How does a binder hold a surface that mixes bulky aromatic rings with charged side chains? Rings reward a close nonpolar fit, while charges need a partner or access to water. The site on this DUF7660 domain-containing protein from Streptomycetaceae presents both, and the binder is a 122-residue nanobody. No binding was measured, and every structure and effect described here comes from a computational prediction.

Target sequence: MEERRTSEGGARYFQSISPTPDDEVRSRDELVSFVEGLREDYLRRGHEWENQTLDSFLEALAAWVHASPGWYQNFGKEPPESGDWTFLARALQAATVYE

Starting nanobody: QVQLQESGGGLVQAGGSLRLSCAASGNIRRILAMGWYRQAPGKERELVAGIAIGFGTGYADSVKGRFTISRDNAKNTVYLQMNSLKPEDTAVYYCAVSQTLRGGDRIEFDYWGQGTQVTVSS

The two are predicted to dock like this:
């Protein structure tokens, strides 16, 4: 279903990720699918991630989670007050590139 | 070193539609966020629609349900489909992109287009 895009050569590329509709993850099963997709992206293009080690990934994850209320506000969305599948998916995806 | 070229602006009757395009070219490593801003005379520039890795899409309340942001990754191009246009949508529309995702609790855009005028007559 998802079409793969690969762009090699180093000069430029536009990262393509297969998000859920409206970038929402609404169930446990959808989160599992999202994480498996993220793992596949790492296996194919992990060298293009800004955060390629567990250490840097965890640091970025913590930083994005800390900043996330502003990101929700900027996008006109309400931040969750408790467990939220979409929030976790967003945090994991952002952690791949957040600086 | 990244150039943004907006197109698709113009004059349209209220209730009509326009599609804005923003093509990015130049020394592009990676685009992590894209947005459309607008500025009406005497007003501050406001974010209308955005798309960011790790967050997807977002819209200002005033345009939700009427505007749709989308992208074509192969062409490094972002679009803004504007439907049900109103006179208050009249503004210069600017495209912006970022090659980084940081800056605390908001997106900071690295590059800006020159703007395209959208005028909605009653």
């Amino acid at each position: 279903m998802e079409e793969r895009r690969t762009s090699e050569g180093g000069a430029r590329y536009f990262q393509s990720i297969s998000p859920t509709p409206d970038d929402e993850v609404r169930s446990r099963d959808e989160l599992v699918s999202f994480v498996e997709g993220l793992r596949e992206d790492y296996l194919r293009r992990g060298h293009e991630w800004e955060n390629q080690t567990l250490d840097s990934f965890l640091e970025a994850l913590a930083a994005w989670v800390h900043a996330s209320p502003g990101w929700y506000q900027n996008f006109g969305k309400e931040p969750p007050e408790s467990g939220d599948w979409t929030f976790l998916a967003r945090a994991l995806q952002a952690a791949t590139v957040y600086e | 070193q990244v150039q943004l070229q907006e197109s698709g602006g113009g004059l349209v009757q209220a209730g009509g539609s326009l599609r804005l395009s923003c093509a990015a070219s130049g020394n592009i490593r990676r685009i992590l966020a894209m947005g459309w801003y607008r500025q009406a005379p005497g007003k501050e520039r406001e974010l209308v629609a955005g798309i960011a890795i790790g967050f997807g899409t977002g819209y200002a309340d005033s345009v939700k349900g009427r505007f749709t942001i989308s992208r074509d990754n192969a062409k490094n191009t972002v679009y803004l489909q504007m439907n049900s246009l109103k006179p208050e949508d009249t503004a210069v529309y600017y495209c912006a992109v970022s090659q980084t995702l940081r800056g605390g609790d908001r997106i900071e855009f690295d590059y800006w287009g020159q703007g395209t005028q959208v005028t909605v007559s009653s």

Residues are numbered sequentially along each chain, without an antibody numbering scheme. At the outset, the binder's CDR2 and CDR3 loops meet the target's aromatic patch around W71 and F75, while CDR1 reaches target F14, E50 and V97. Each round makes one substitution in the best design so far.

The first round makes M34→V in CDR1, where the methionine rests against target F14. Predicted binding strength seems level with the starting design. Valine keeps no steady contact and the pose shifts, which suggests that the F14 contact is dispensable. The starting design stays.

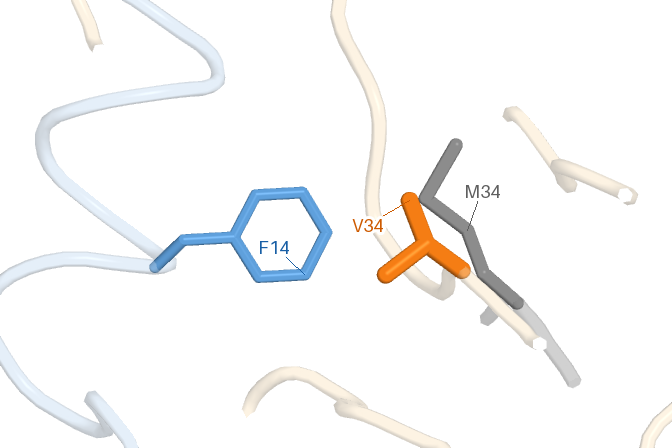
M34→V beside target F14, with the old side chain in gray, the new one in orange and target residues in blue. Here and below, any dashes link polar atoms that lie close in one sampled model; the discussion ignores those that don't recur across predictions.

Next comes F55→K in CDR2, where the phenylalanine lies among target W64, W71, Y72, F75, K77 and R90. Predicted affinity falls, and the variant cannot be placed with confidence. A positive charge is probably unwelcome among rings flanked by lysine and arginine.

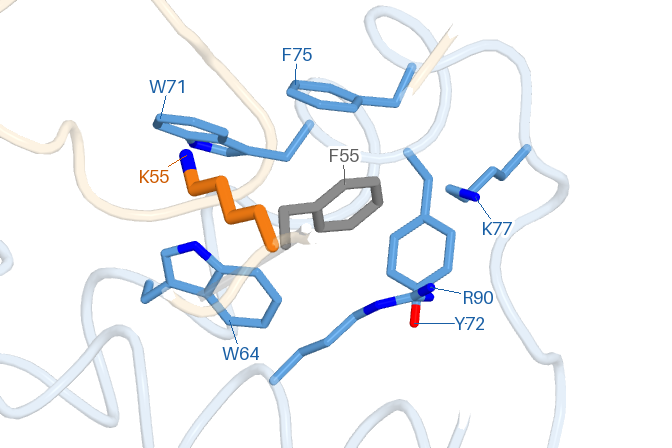
F55→K laid onto the earlier pose, with target W64, W71, Y72, F75, K77 and R90.

G58→S adds a small polar side chain to a CDR2 glycine that grazes target F75. Modelled binding probably deteriorates. No reliable pose emerges to explain why, though glycine may supply clearance or a backbone shape that serine cannot.

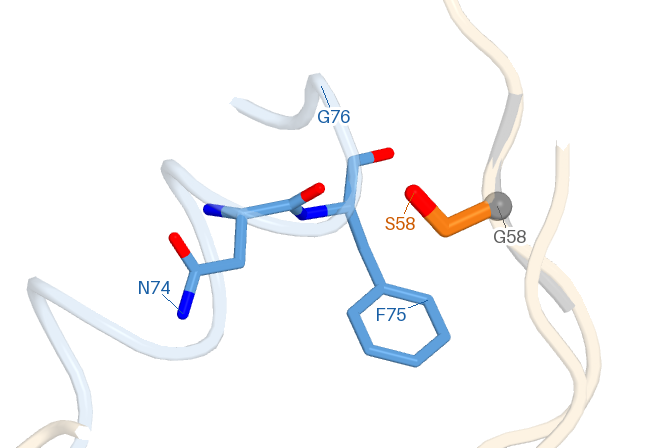
G58→S laid onto the earlier pose, near target N74, F75 and G76.

R29→N replaces a CDR1 arginine that only brushes target R12 and Y13. Benchmarked against the starting design, the variant comes out about equal in predicted binding. Its pose is uncertain, but the arginine appears to contribute little. The substitution is not kept.

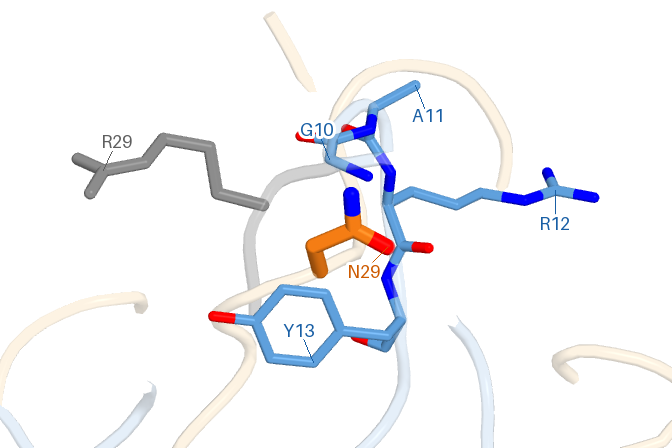
R29→N laid onto the earlier pose, near target G10, A11, R12 and Y13.

Y59→Q removes a CDR2 ring in marginal contact with target F75 and G76. Computed binding strength seems much the same. Here too the placement is doubtful, so this is only weak evidence that the ring is expendable, and the starting design remains.

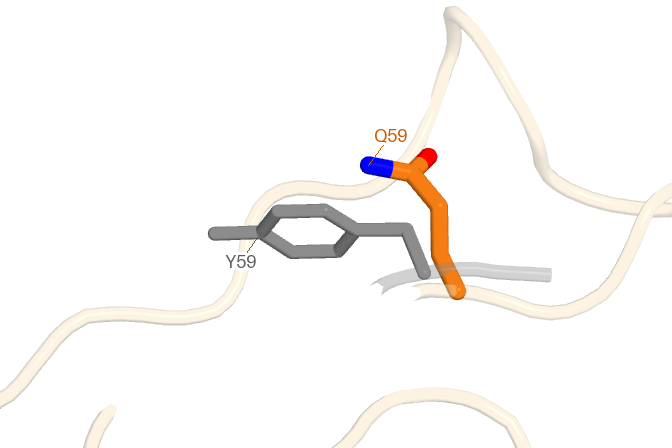
Y59→Q, with no target residue close enough to be drawn.

With F55→V, a small branched side chain replaces the phenylalanine among the target's rings. Predicted affinity rises sharply. Valine still touches target W64, W71, Y72 and F75, and its backbone now hydrogen-bonds to K77 and R90. Binder L47 gains contact with target F75, and binder I53 with target S18 and A94, although binder G104 loses its hydrogen bond to W71. A compact nonpolar group probably lets the loop settle more snugly without introducing lysine's charge. This becomes the best design so far.

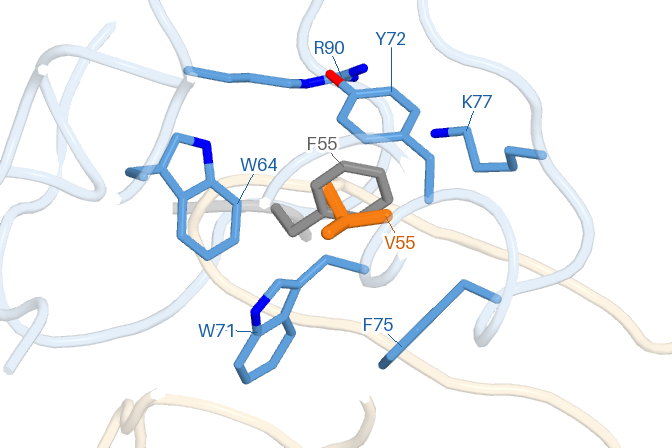
F55→V among target W64, W71, Y72, F75, K77 and R90.

On that background, A52→D alters a CDR2 alanine that sits against target F75. Binding is predicted to deteriorate badly, and the model finds no convincing arrangement. A carboxylate here would likely shed water without finding a compensating partner.

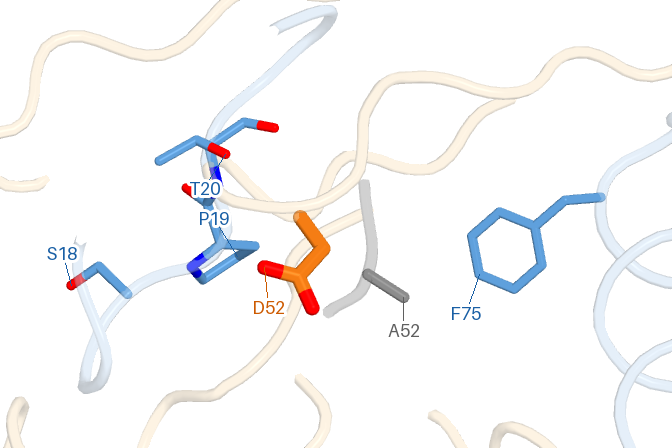
A52→D laid onto the earlier pose, near target S18, P19, T20 and F75.

G50→M puts a long, flexible side chain on a CDR2 glycine that just reaches target F75. The variant falls far below the best design so far in predicted binding. Methionine does contact F75, and CDR3 gains contacts, but binder L47 loses F75, binder I53 loses target S18, and binder R30 no longer lies against target E50. The added bulk may disturb the fit of its neighbors.

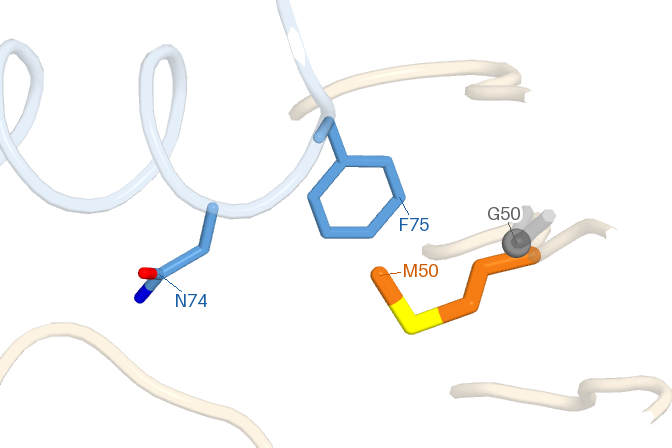
G50→M beside target N74 and F75.

G50→F tries a rigid ring at the same glycine. Modelled binding strength seems much lower. The ring meets target F75 and K77, but the pose shifts, breaking binder R30's salt bridge with target E50 and binder I51's contact with target P19. Making room for the ring apparently costs more than its contacts return.

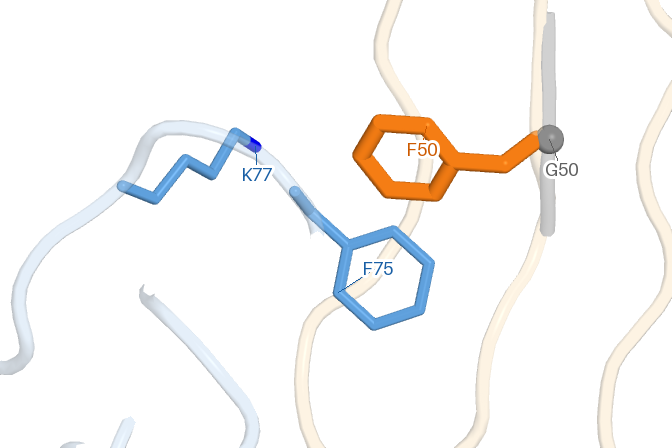
G50→F with target F75 and K77, the old binder laid onto the new pose.

G50→D offers that glycine's position a shorter, charged side chain. Predicted affinity drops steeply, with no dependable pose. Since flexible, aromatic and acidic replacements all fare poorly, lack of space beside target F75 is the simplest inference. Glycine stays.

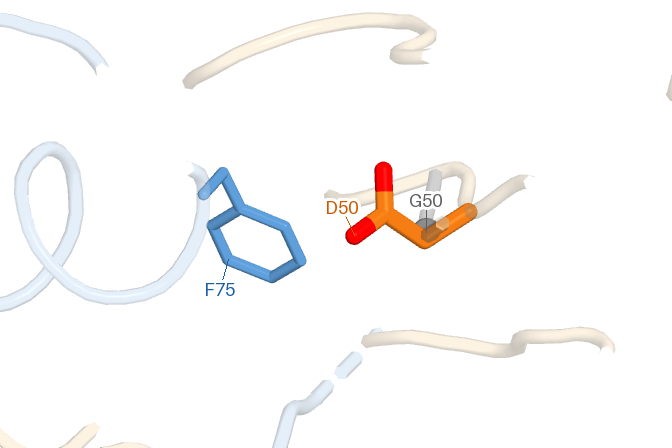
G50→D beside target F75.

In CDR3, T100→V swaps a hydroxyl for a methyl group on a residue that skims target E99. Predicted binding persists about unchanged. Valine remains at the fringe of E99, and binder G104 gains hydrogen bonds to target W71 and Y98 while a few contacts lapse elsewhere. The hydroxyl seems to matter little, and the substitution is set aside.

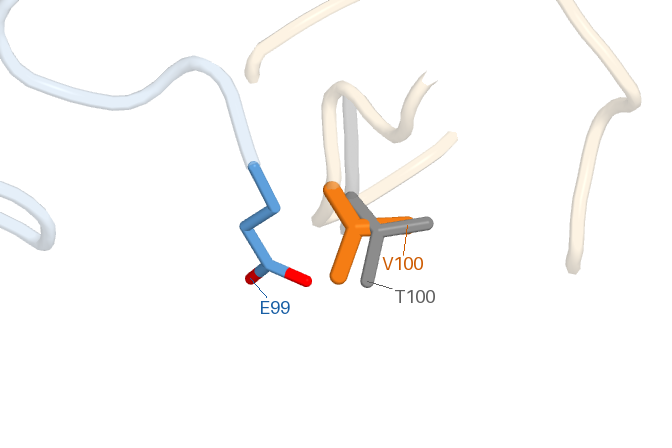
T100→V beside target E99.

R30→K changes a CDR1 arginine that forms a salt bridge with target E50 and hydrogen-bonds to the backbone of target E48. The variant roughly ties the best design so far in computed binding. Lysine gives up both interactions and only grazes target I17, while binder G104 and D105 gain contacts in the aromatic region. Either those gains compensate or the salt bridge is worth little. Arginine is retained.

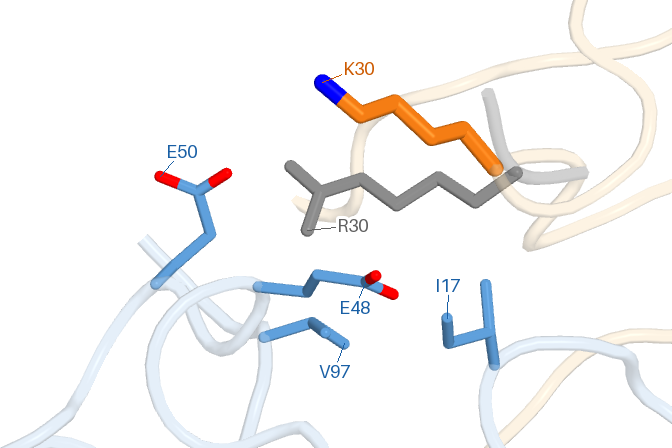
R30→K with target I17, E48, E50 and V97.

G56→Y places a large ring on a CDR2 glycine lightly touching target F75, K77 and R90. Predicted binding strength seems far lower, and the variant has no well-defined position. Tyrosine may crowd the target or distort the loop that carries binder V55.

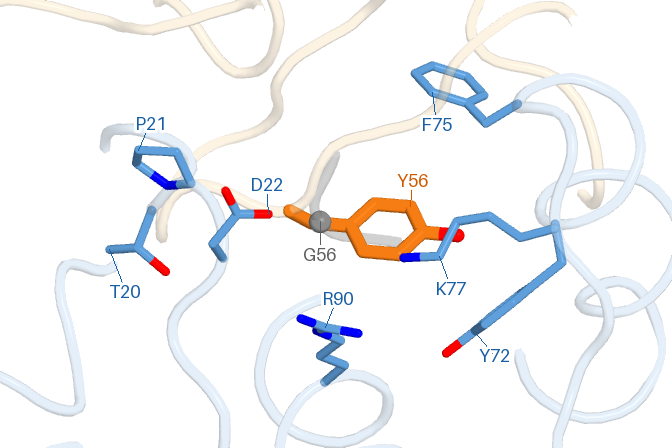
G56→Y laid onto the earlier pose, with target T20, P21, D22, Y72, F75, K77 and R90.

R30→F exchanges the arginine facing target E48 and E50 for an uncharged ring. Predicted affinity falls a long way. Phenylalanine scarcely reaches E48 and the pose moves, separating binder I51, I53 and L101 from target P19, S18 and A94, respectively. Lysine also lost the salt bridge without this penalty, so the likelier cause is a rigid, nonpolar group at an acidic edge.

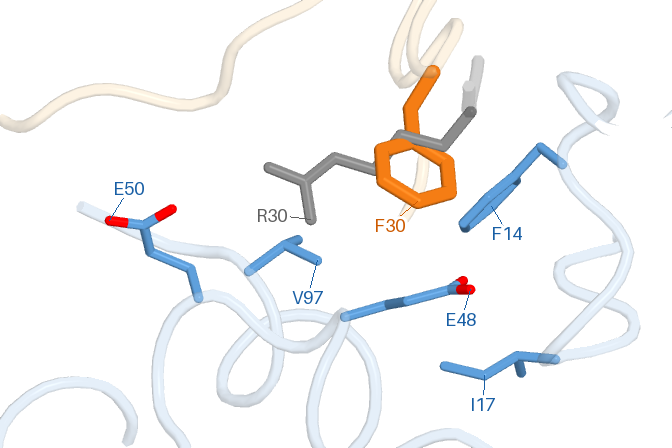
R30→F with target F14, I17, E48, E50 and V97.

T100→R puts a long, positive side chain in place of the threonine near target E99. Modelled binding probably improves. Arginine forms a salt bridge with E99, binder G104 hydrogen-bonds to target W71 and Y98, and binder R71 meets target P19, although binder L101 and R102 lose some contacts. Valine brought the same G104 bonds without benefit, which points to the charge pairing as the reason. The best design so far now carries F55→V/T100→R.

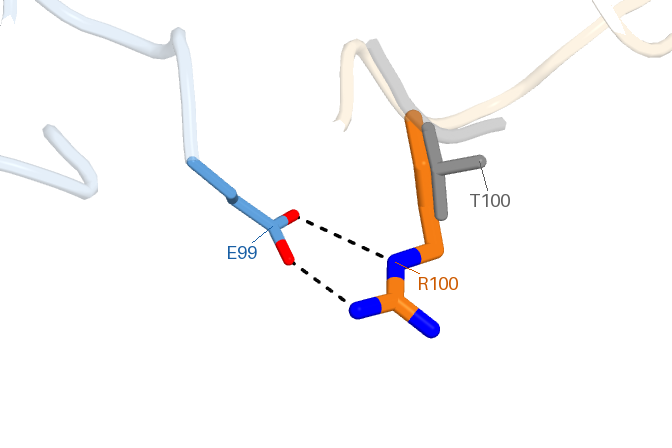
T100→R beside target E99.

V55→W installs the largest aromatic side chain where valine nestles against target W64, W71, Y72 and F75. Against the best design so far, predicted binding is much weaker, and no trustworthy pose is found. Together with valine's advantage over phenylalanine, this suggests a pocket with limited room.

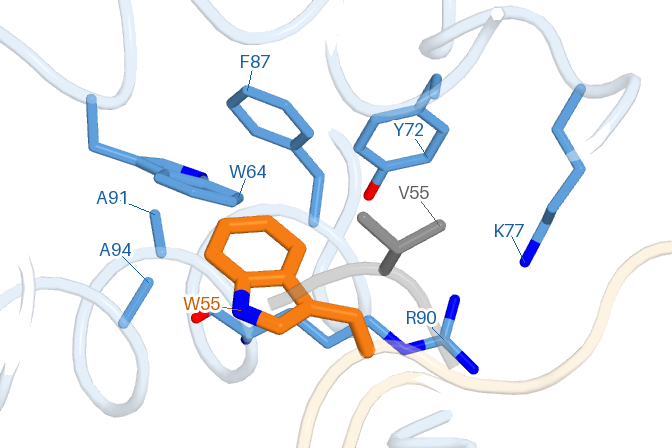
V55→W laid onto the earlier pose, with target W64, Y72, K77, F87, R90, A91 and A94.

L32→N makes a polar residue of the CDR1 leucine that leans on target V97. Computed binding strength seems lower. Asparagine still touches V97 and binder L101 regains target A94 and V97, but binder D105 loses target A67 and binder I107 loses target N74. An amide is probably a poorer partner than leucine for a nonpolar valine, so leucine stays.

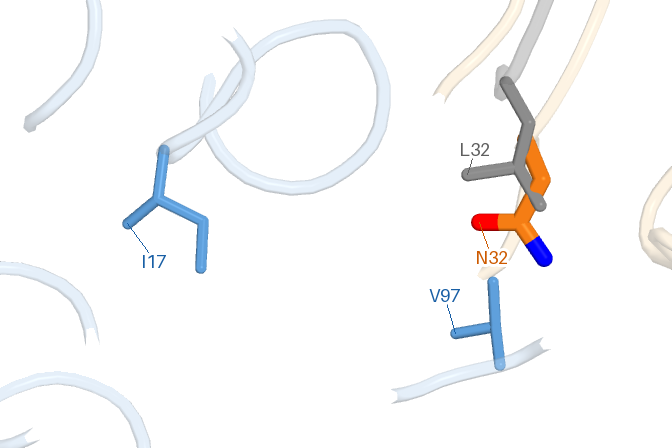
L32→N with target I17 and V97.

The best design overall is F55→V/T100→R. It is predicted to bind far better than the starting nanobody, with moderate confidence in its modelled interface.

Final sequence: QVQLQESGGGLVQAGGSLRLSCAASGNIRRILAMGWYRQAPGKERELVAGIAIGVGTGYADSVKGRFTISRDNAKNTVYLQMNSLKPEDTAVYYCAVSQRLRGGDRIEFDYWGQGTQVTVSS

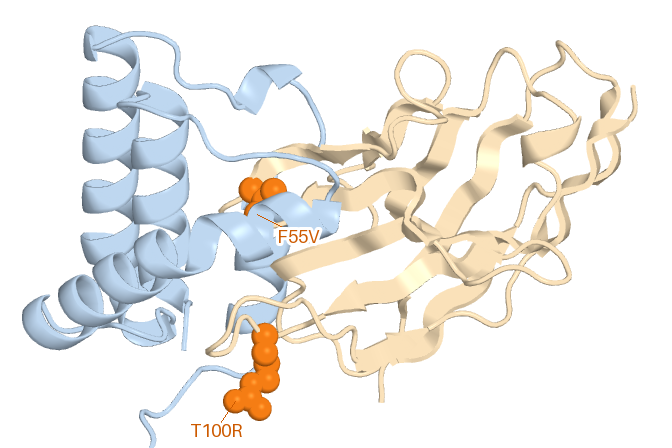
The final complex, with the target in pale blue, the binder in pale orange and the side chains that differ from the start as orange spheres.

The predictions favor a compact, nonpolar fit to the target's aromatic patch. Binder position 55 does best with valine, which touches target W64, W71, Y72 and F75 while its backbone bonds to K77 and R90. Large rings and lysine do less well there. Around it, the modelled preference is for glycine at binder positions 50, 56 and 58 and alanine at 52, where every tested addition of bulk or charge is unfavorable. Binder I53, L101, G104, D105 and I107 supply further nonpolar contacts and backbone hydrogen bonds, though they were never varied.

At the edges, the predictions favor arginine at binder position 100 to pair with target E99, arginine or lysine over phenylalanine at 30, and leucine over asparagine at 32 against target V97. Binder positions 29, 34 and 59 appear more tolerant, on limited evidence. The main things to avoid are crowding target F75 and placing charged side chains against the target's rings.